# Mutations in a minibinder against a flavin reductase family protein

Target, a flavin reductase family protein from Hyphomicrobiales: MSSRRPARTDRKVRRGQTGGDANVTGKDEQRAWPAVGEFEFKAAIRQVASAVFVLTARSGEKVSGLTATSLCSVSSEPPLVLVSVNSQATVERLVSESGAFAVNFLSEDQHRIGRLFTGTEFTSRERFAEGVWEKLVTGAPILDAAMATFDCVVESTFVHGSHTIFFGRVVAALSLDQECLIYRDGSFRRLAPVI

Starting design, an 82-residue minibinder: GWTIKAEVKDGKLIMSLESDRDEEDEDDRPRISITMRPVRENGEPIPALVVHMRGKFTEADYKVARKARKAARKAFEKIFAD

The predicted pose of the binder on its target:
């Protein structure tokens, strides 16, 4: 059940990978392209505003969730999203075990829930005591009053660096006309219209 | 109360609920739309579910929405069995 390295390959299948590298980016011709430092990367990425969601999963009687902003809409036909989650998080293990997860985008008045699922300060019981949680199709916890929710079945998984990427096929979608919760530069925020 | 409508159209179960509660702004009246389209997996019909909610919901209204989803799921199972 390890997801990692050696999980460098286990898990599951990887799809569509190197198609763009037609040649060995020859070591001689493309020497080292050093990456920015971790601190500089974090400083820059914090300026990007993102919608806040709680990633949730269930395996048997166990439930877990984690506040994140790392969703990408991959395709509409088929309806695919991906999420990136720290490979050491409990929710990652539950997603791997169950093959399913939910993405619960928070409404701006759900900022307490957003804080509860951040870090390691609170137990799962404490976290899920706030809000009303139900099941839809996959069994993953679904938050009432969330601005939007995607209930997903895992189609493929990739482990890269410290994180696991899950590609999910969306099997149920809920939406509520509500203002979404935003995260930028260390704080929760709300959207305002330009005009 | 709620006004509830349900139908099967274009191979989908469609259920609409609208609260009868008077609201000063008509856009604040709670409305729920539930659509379930059958998708076959291993021969069993699995619902592709979409729910859209509009308006200002109280806690009681969310309970109605949860009950409606459960009722729709049961109807889906009866209608699309086999």
């Amino acid at each position: 059940m390890s997801s990692r390295r050696p999980a460098r390959t286990d898990r599951k299948v990887r799809r569509g990978q190197t198609g763009g590298d037609a040649n060995v980016t020859g070591k001689d011709e493309q020497r080292a392209w050093p990456a920015v430092g971790e601190f500089e990367f974090k400083a820059a990425i914090r300026q990007v505003a993102s919608a806040v969601f709680v990633l949730t999963a269930r395996s048997g009687e166990k439930v877990s969730g984690l506040t994140a902003t790392s969703l990408c809409s991959v395709s509409s036909e088929p309806p695919l999203v991906l999420v990136s989650v720290n490979s050491q998080a409990t929710v990652e293990r539950l997603v791997s075990e169950s093959g399913a997860f939910a993405v619960n985008f928070l409404s701006e008045d759900q900022h307490r829930i957003g804080r509860l699922f951040t870090g390691t300060e609170f137990t799962s019981r404490e976290r899920f005591a706030e809000g009303v949680w139900e099941k839809l199709v996959t069994g993953a916890p679904i938050l009432d009053a969330a601005m939007a929710t995607f209930d997903c079945v895992v189609e493929s998984t990739f482990v890269h660096g410290s994180h696991t990427i899950f590609f999910g096929r969306v099997v149920a979608a809920l939406s509520l006309d509500q203002e979404c919760l935003i995260y930028r530069d260390g704080s929760f925020r709300r959207l305002a219209p330009v005009i | 109360g709620w006004t509830i409508k349900a139908e099967v159209k274009d191979g989908k179960l469609i259920m609409s609920l609208e609260s009868d509660r008077d609201e000063e702004d008509e856009d604040d009246r709670p409305r729920i739309s539930i659509t379930m389209r059958p998708v076959r997996e291993n021969g069993e019909p699995i619902p592709a579910l979409v729910v859209h909610m509009r308006g200002k919901f109280t806690e009681a209204d969310y309970k109605v929405a949860r009950k409606a989803r459960k009722a729709a799921r049961k109807a889906f199972e009866k209608i699309f069995a086999d």

The site centred on the target strand V171–L176, followed by D177 and flanked by loop residues V132, E134, L136, D144 and A145. Binder strand 4 paired with this stretch through backbone hydrogen bonds from L49, V51 and M53, while binder helix 1 presented Y62, R66 and R69 to the neighbouring surface.

All structures and binding effects described here were computed, and none was measured. Mutations always refer to the binder, and the residues they contacted belong to the target.

## M53T + K70N

M53 formed backbone hydrogen bonds with S175 and D177 and rested against L176; K70 had no stable contact. The pair was predicted to be very harmful, and the starting design was kept. No reliable binding mode emerged, possibly because the short, branched threonine could not cover L176.

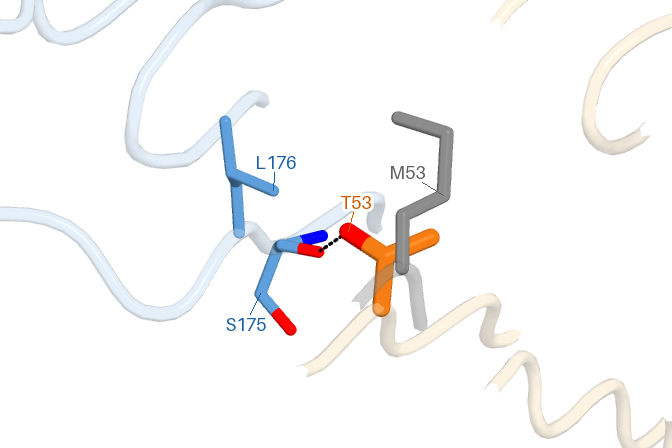
M53T near target S175 and L176, with the old side chain gray, the new one orange and target residues blue. The close-ups each come from a single predicted structure, whose polar contacts are dashed; a bond that most other predictions lack is treated as absent in the text.

## H52E + Y62H

H52 hydrogen-bonded to S175, and Y62 lay against A145 and L176. This variant was expected to enhance affinity and became the running best. H62 kept both contacts, while E52 only grazed S175 and binder R54 stopped packing against D177. The contacts did not explain the gain.

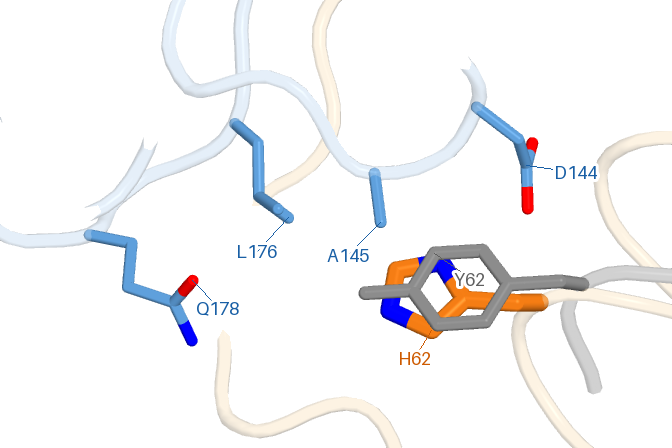
Y62H beside target D144, A145, L176 and Q178.

## M36I + A48L + H62Y

M36 in strand 3 had no lasting contact, A48 in strand 4 brushed V171, and H62 touched A145 and L176. Predicted binding fell sharply below the running best. L48 packed against V171, I36 remained uninvolved, and Y62 kept the histidine's partners. The restored tyrosine may have fitted less well, although it was not tested alone.

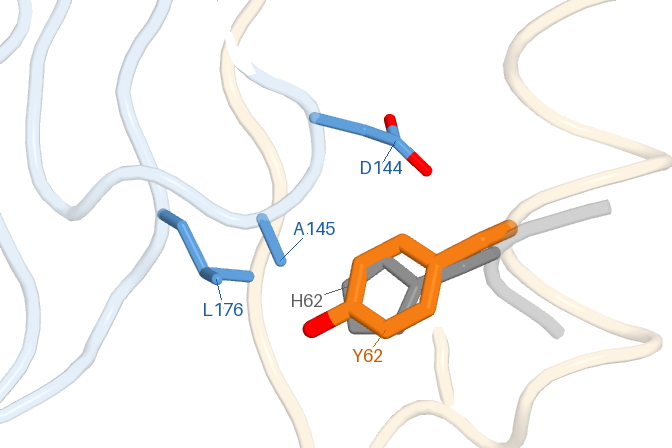
H62Y beside target D144, A145 and L176.

## V39G + A48L

V39 in strand 3 did not engage the target, and A48 scarcely reached V171. The mutations were predicted to boost binding, and both were carried forward. L48 settled against V171, binder I46 reached V137, and binder E41 gained contact with V153 and a salt bridge to R169. Leucine probably buried more nonpolar surface, while glycine may have let strand 3 adjust.

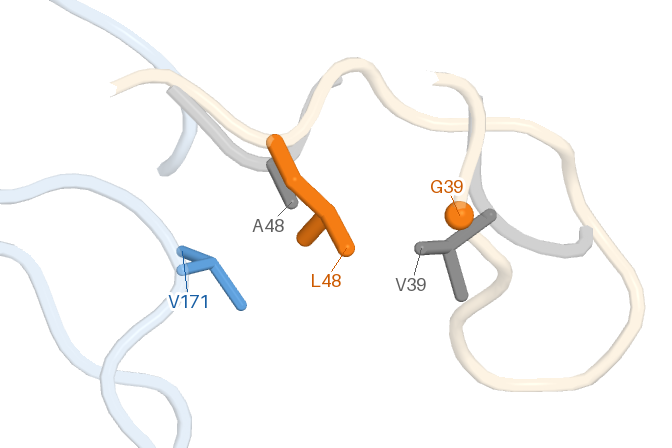
A48L and V39G, shown with target V171.

## E41F + R66N

E41 touched V153 and paired with R169; R66 lay across V132, E134 and D144, forming a salt bridge with the last. A large reduction in affinity was expected. F41 contacted V153 and R169, N66 made only a hydrogen bond to D144, and in the shifted pose binder R69 lost its D144 bridge and L174 packing. The loss of charge pairing was a likely cause.

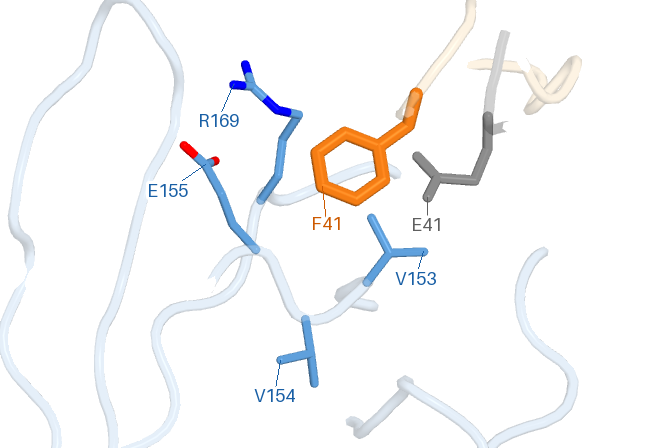
E41F near target V153, V154, E155 and R169.

## V51H + M53T + R69K

V51 paired with the backbone of A173 and S175 and touched L174, while M53 continued the pairing and covered L176. R69 bridged to E134 and D144 and also touched L174. The combination was predicted to diminish binding severely. No dependable pose was found, suggesting that packing around the two target leucines had been disrupted.

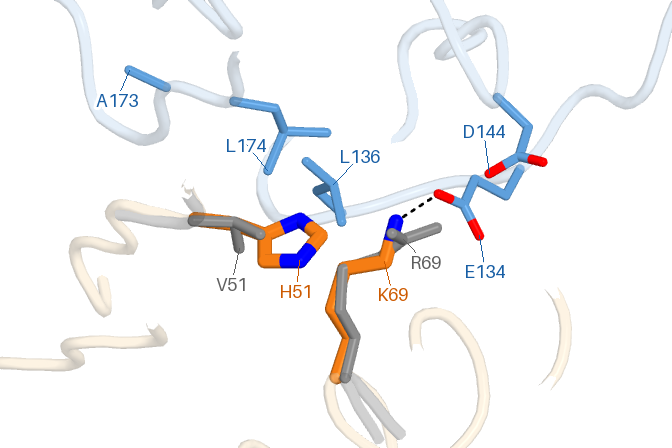
R69K and V51H among target E134, L136, D144, A173 and L174.

## V51I + R66V + R69I

V51 sat against L174, and both arginines engaged the acidic E134/D144 patch. This variant was expected to reduce affinity greatly. Its placement on the target was uncertain, plausibly because valine and isoleucine could not replace the salt bridges.

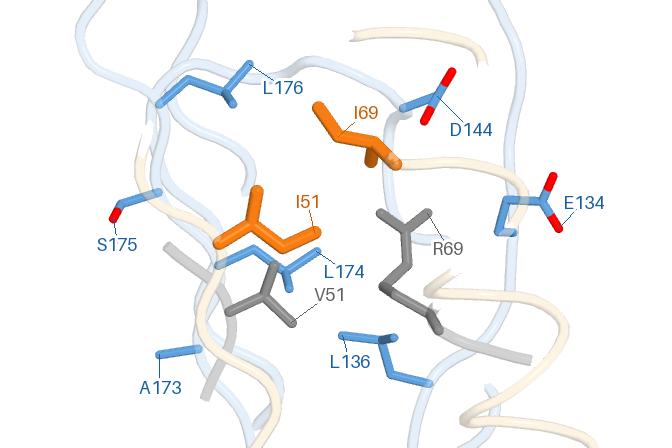
V51I and R69I near target E134, L136, D144 and A173–L176.

## E52R + H62R + A81I

E52 grazed S175, H62 contacted A145 and L176, and the loop residue A81 had no regular partner. Together the mutations were predicted to be harmful. R52 still only grazed S175, while R62 left L176 and bridged to D144. Binder R69 lost its own D144 bridge and R66 lost V132, so the added arginine may have competed with those already present.

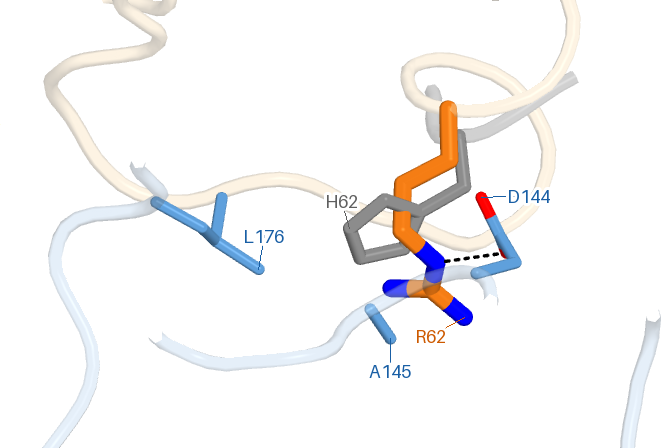
H62R beside target D144, A145 and L176.

## R54P + H62Y

R54 in strand 4 lay against D177 and formed a salt bridge with it; H62 met A145 and L176. The prediction was for greatly diminished binding, with no well-defined complex. Proline removed the charge and may have distorted the strand, adding to any cost of the tyrosine.

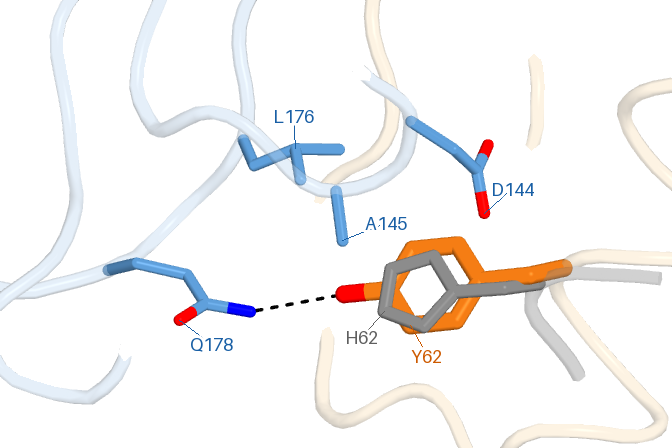
H62Y near target D144, A145, L176 and Q178.

## E52P + R66G

E52 made marginal contact with S175, whereas R66 spanned V132, E134 and D144. These mutations were predicted to be strongly harmful. P52 stayed marginal, and G66 held no stable contact. Losing the arginine probably mattered, although proline could also have strained the paired strand.

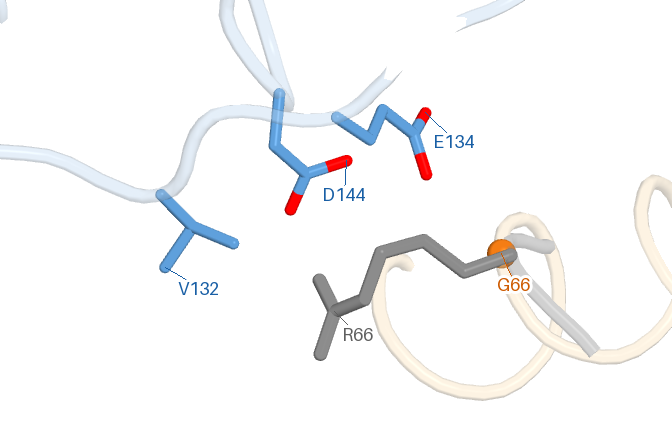
R66G opposite target V132, E134 and D144.

## E41K + V51L + H62I

E41 engaged V153 and R169, V51 touched L174 from the paired strand, and H62 covered A145 and L176. Expected affinity dropped steeply, and the binder could not be placed reliably. Repulsion between K41 and target R169, or poorly fitting shapes at 51 and 62, could have been responsible.

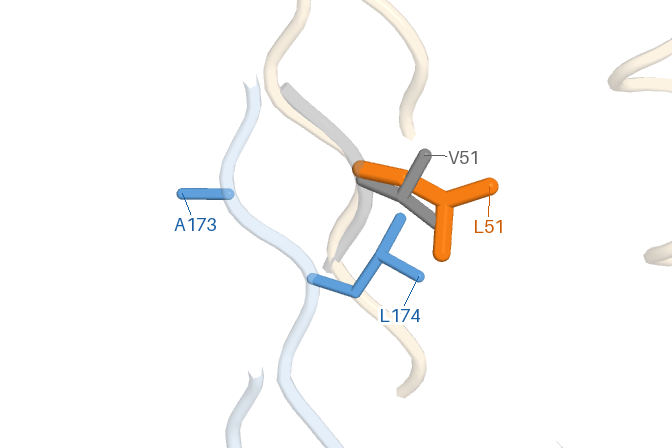
V51L beside target A173 and L174.

## L49Y + H62L

L49 packed against L136 and A172 and bonded to the backbone of V171 and A173; H62 touched A145 and L176. The pair was predicted to diminish binding. Y49 kept its contacts and added V137, but L62 lost L176 and binder R66 lost V132. Those losses apparently outweighed the addition.

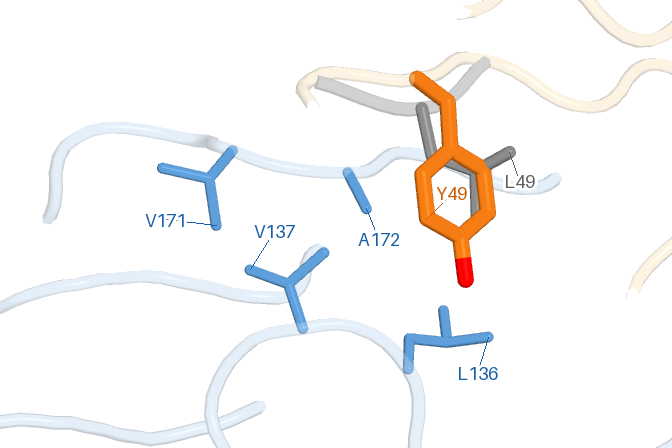
L49Y among target L136, V137, V171 and A172.

## L48N + R66L

L48 covered V171, and R66 bridged to D144 alongside V132 and E134. Affinity was expected to be much reduced. No credible pose resulted, perhaps because both sites were mismatched: a polar amide would face valine, and a hydrocarbon would face acids.

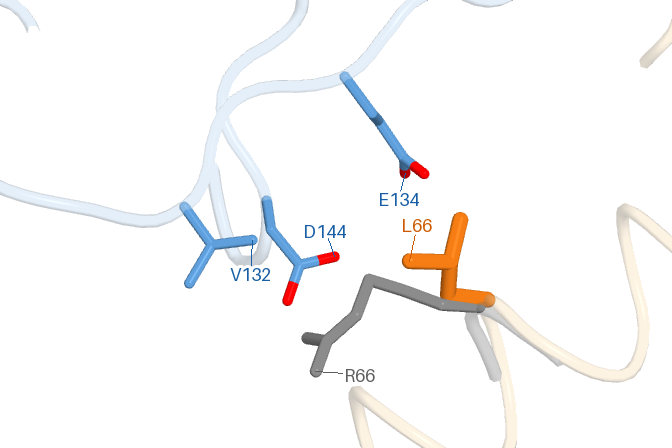
R66L laid onto the earlier design's pose, near target V132, E134 and D144.

## V51P + R66G

V51 hydrogen-bonded to the backbone of A173 and S175, and R66 paired with D144. The variant was predicted to be highly harmful and gave no trustworthy complex. Proline lacks the amide hydrogen used in strand pairing and glycine cannot form a salt bridge, so two anchors were probably weakened at once.

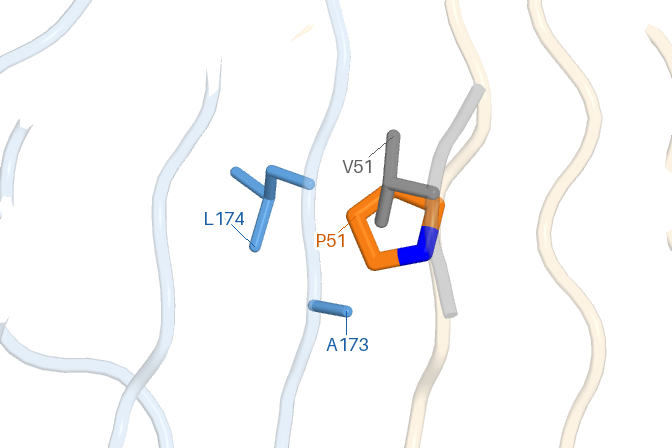
V51P laid onto the earlier design's pose, beside target A173 and L174.

## L48G + H62W

L48 rested on V171, and H62 on A145 and L176. These changes were expected to reduce affinity. W62 added D144 to its contacts and the backbone of binder G55 bonded to D177, but G48 hardly reached V171 and binder P47 lost V137. Reduced nonpolar packing offered one explanation, and tryptophan's bulk another.

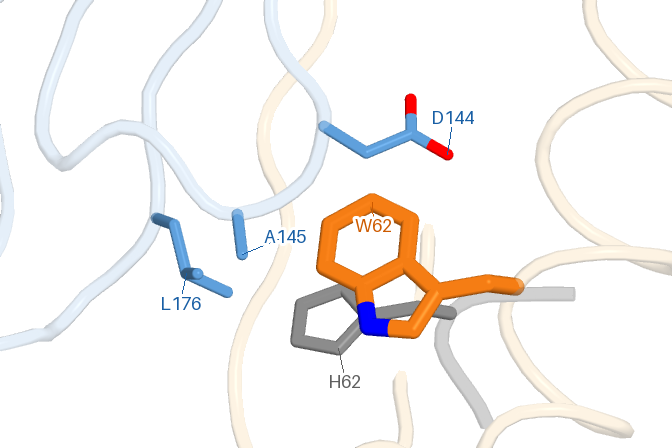
H62W beside target D144, A145 and L176.

## S16E + D27A + M53Q

S16 in strand 2 and D27 in a loop had no persistent contacts; M53 paired with S175 and D177 and touched L176. Predicted to be helpful, this variant became the running best. Q53 preserved those interactions, probably because glutamine is long and flexible like methionine. E16 and A27 stayed off the interface and binder R66 lost its E134 packing, leaving the gain unexplained.

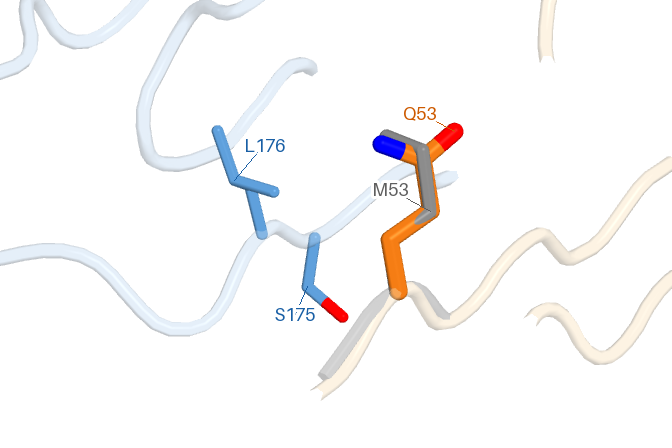
M53Q beside target S175 and L176.

## L48I + F57M

L48 contacted V171, and the loop residue F57 contacted L176. The mutations were predicted to be harmless but brought no clear gain, so the running best was unchanged. I48 retained V171, M57 only skimmed L176, and binder Q53 added a hydrogen bond to the S175 backbone. Small gains and losses may have cancelled.

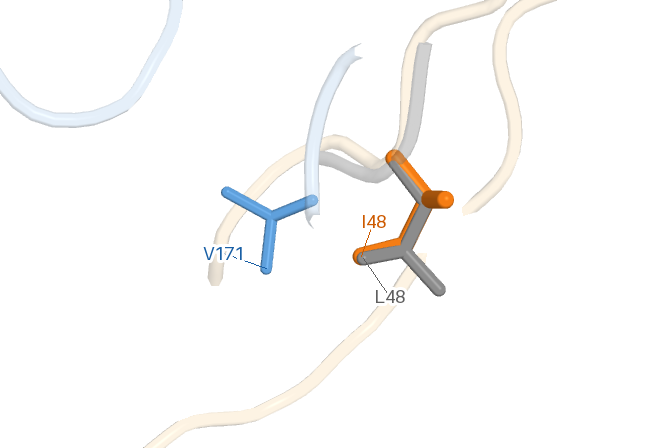
L48I beside target V171.

## E41L + R73L

E41 touched V153 and bridged to R169, while R73 in helix 1 hydrogen-bonded to the L136 backbone. This pair was expected to enhance affinity and was retained. L41 packed against V153 and L73 against L136. Nonpolar burial seemed to outweigh the lost polar interactions, although neither mutation was tested separately.

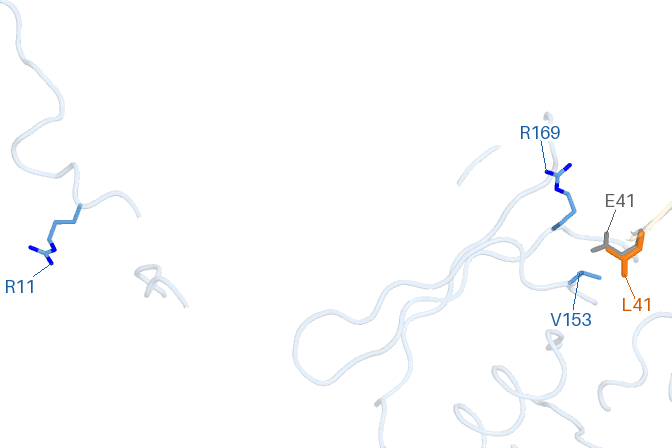
E41L near target R11, V153 and R169.

## The final design and the target's preferences

The overall best combined S16E + D27A + V39G + E41L + A48L + H52E + M53Q + Y62H + R73L. It was predicted to bind far better than the starting design, through a confidently modelled interface.

Final sequence: GWTIKAEVKDGKLIMELESDRDEEDEADRPRISITMRPGRLNGEPIPLLVVEQRGKFTEADHKVARKARKAALKAFEKIFAD

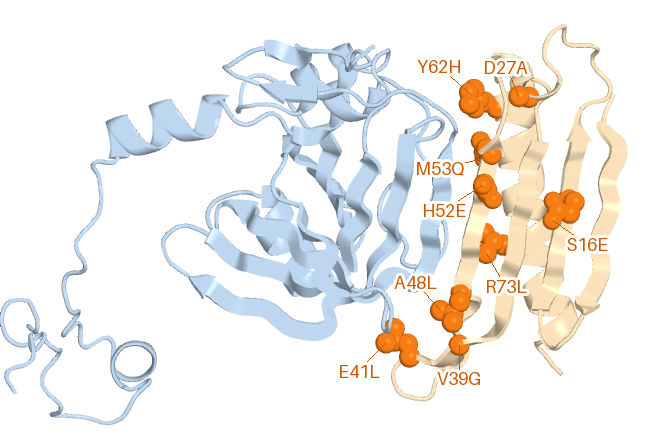
The final complex, with the target pale blue, the binder pale orange and side chains that differ from the start as orange spheres.

The predictions favored a binder strand paired with target V171–D177 through positions 49, 51 and 53. The preferred side chains were leucine at 49 against L136 and A172, valine at 51 against L174, and a long glutamine or methionine at 53 against L176. On the helix, they favored arginines at 66 and 69 facing the E134/D144 patch, and histidine at 62 over A145 and L176. Around this core, aliphatic residues suited positions 41, 48 and 73, covering V153, V171 and L136 respectively.

The predictions argued against proline in the paired strand, threonine at 53, glycine or asparagine at 48, and replacement of V51, H62, R66 or R69. Because every variant carried several mutations, these preferences remained inferences from combinations.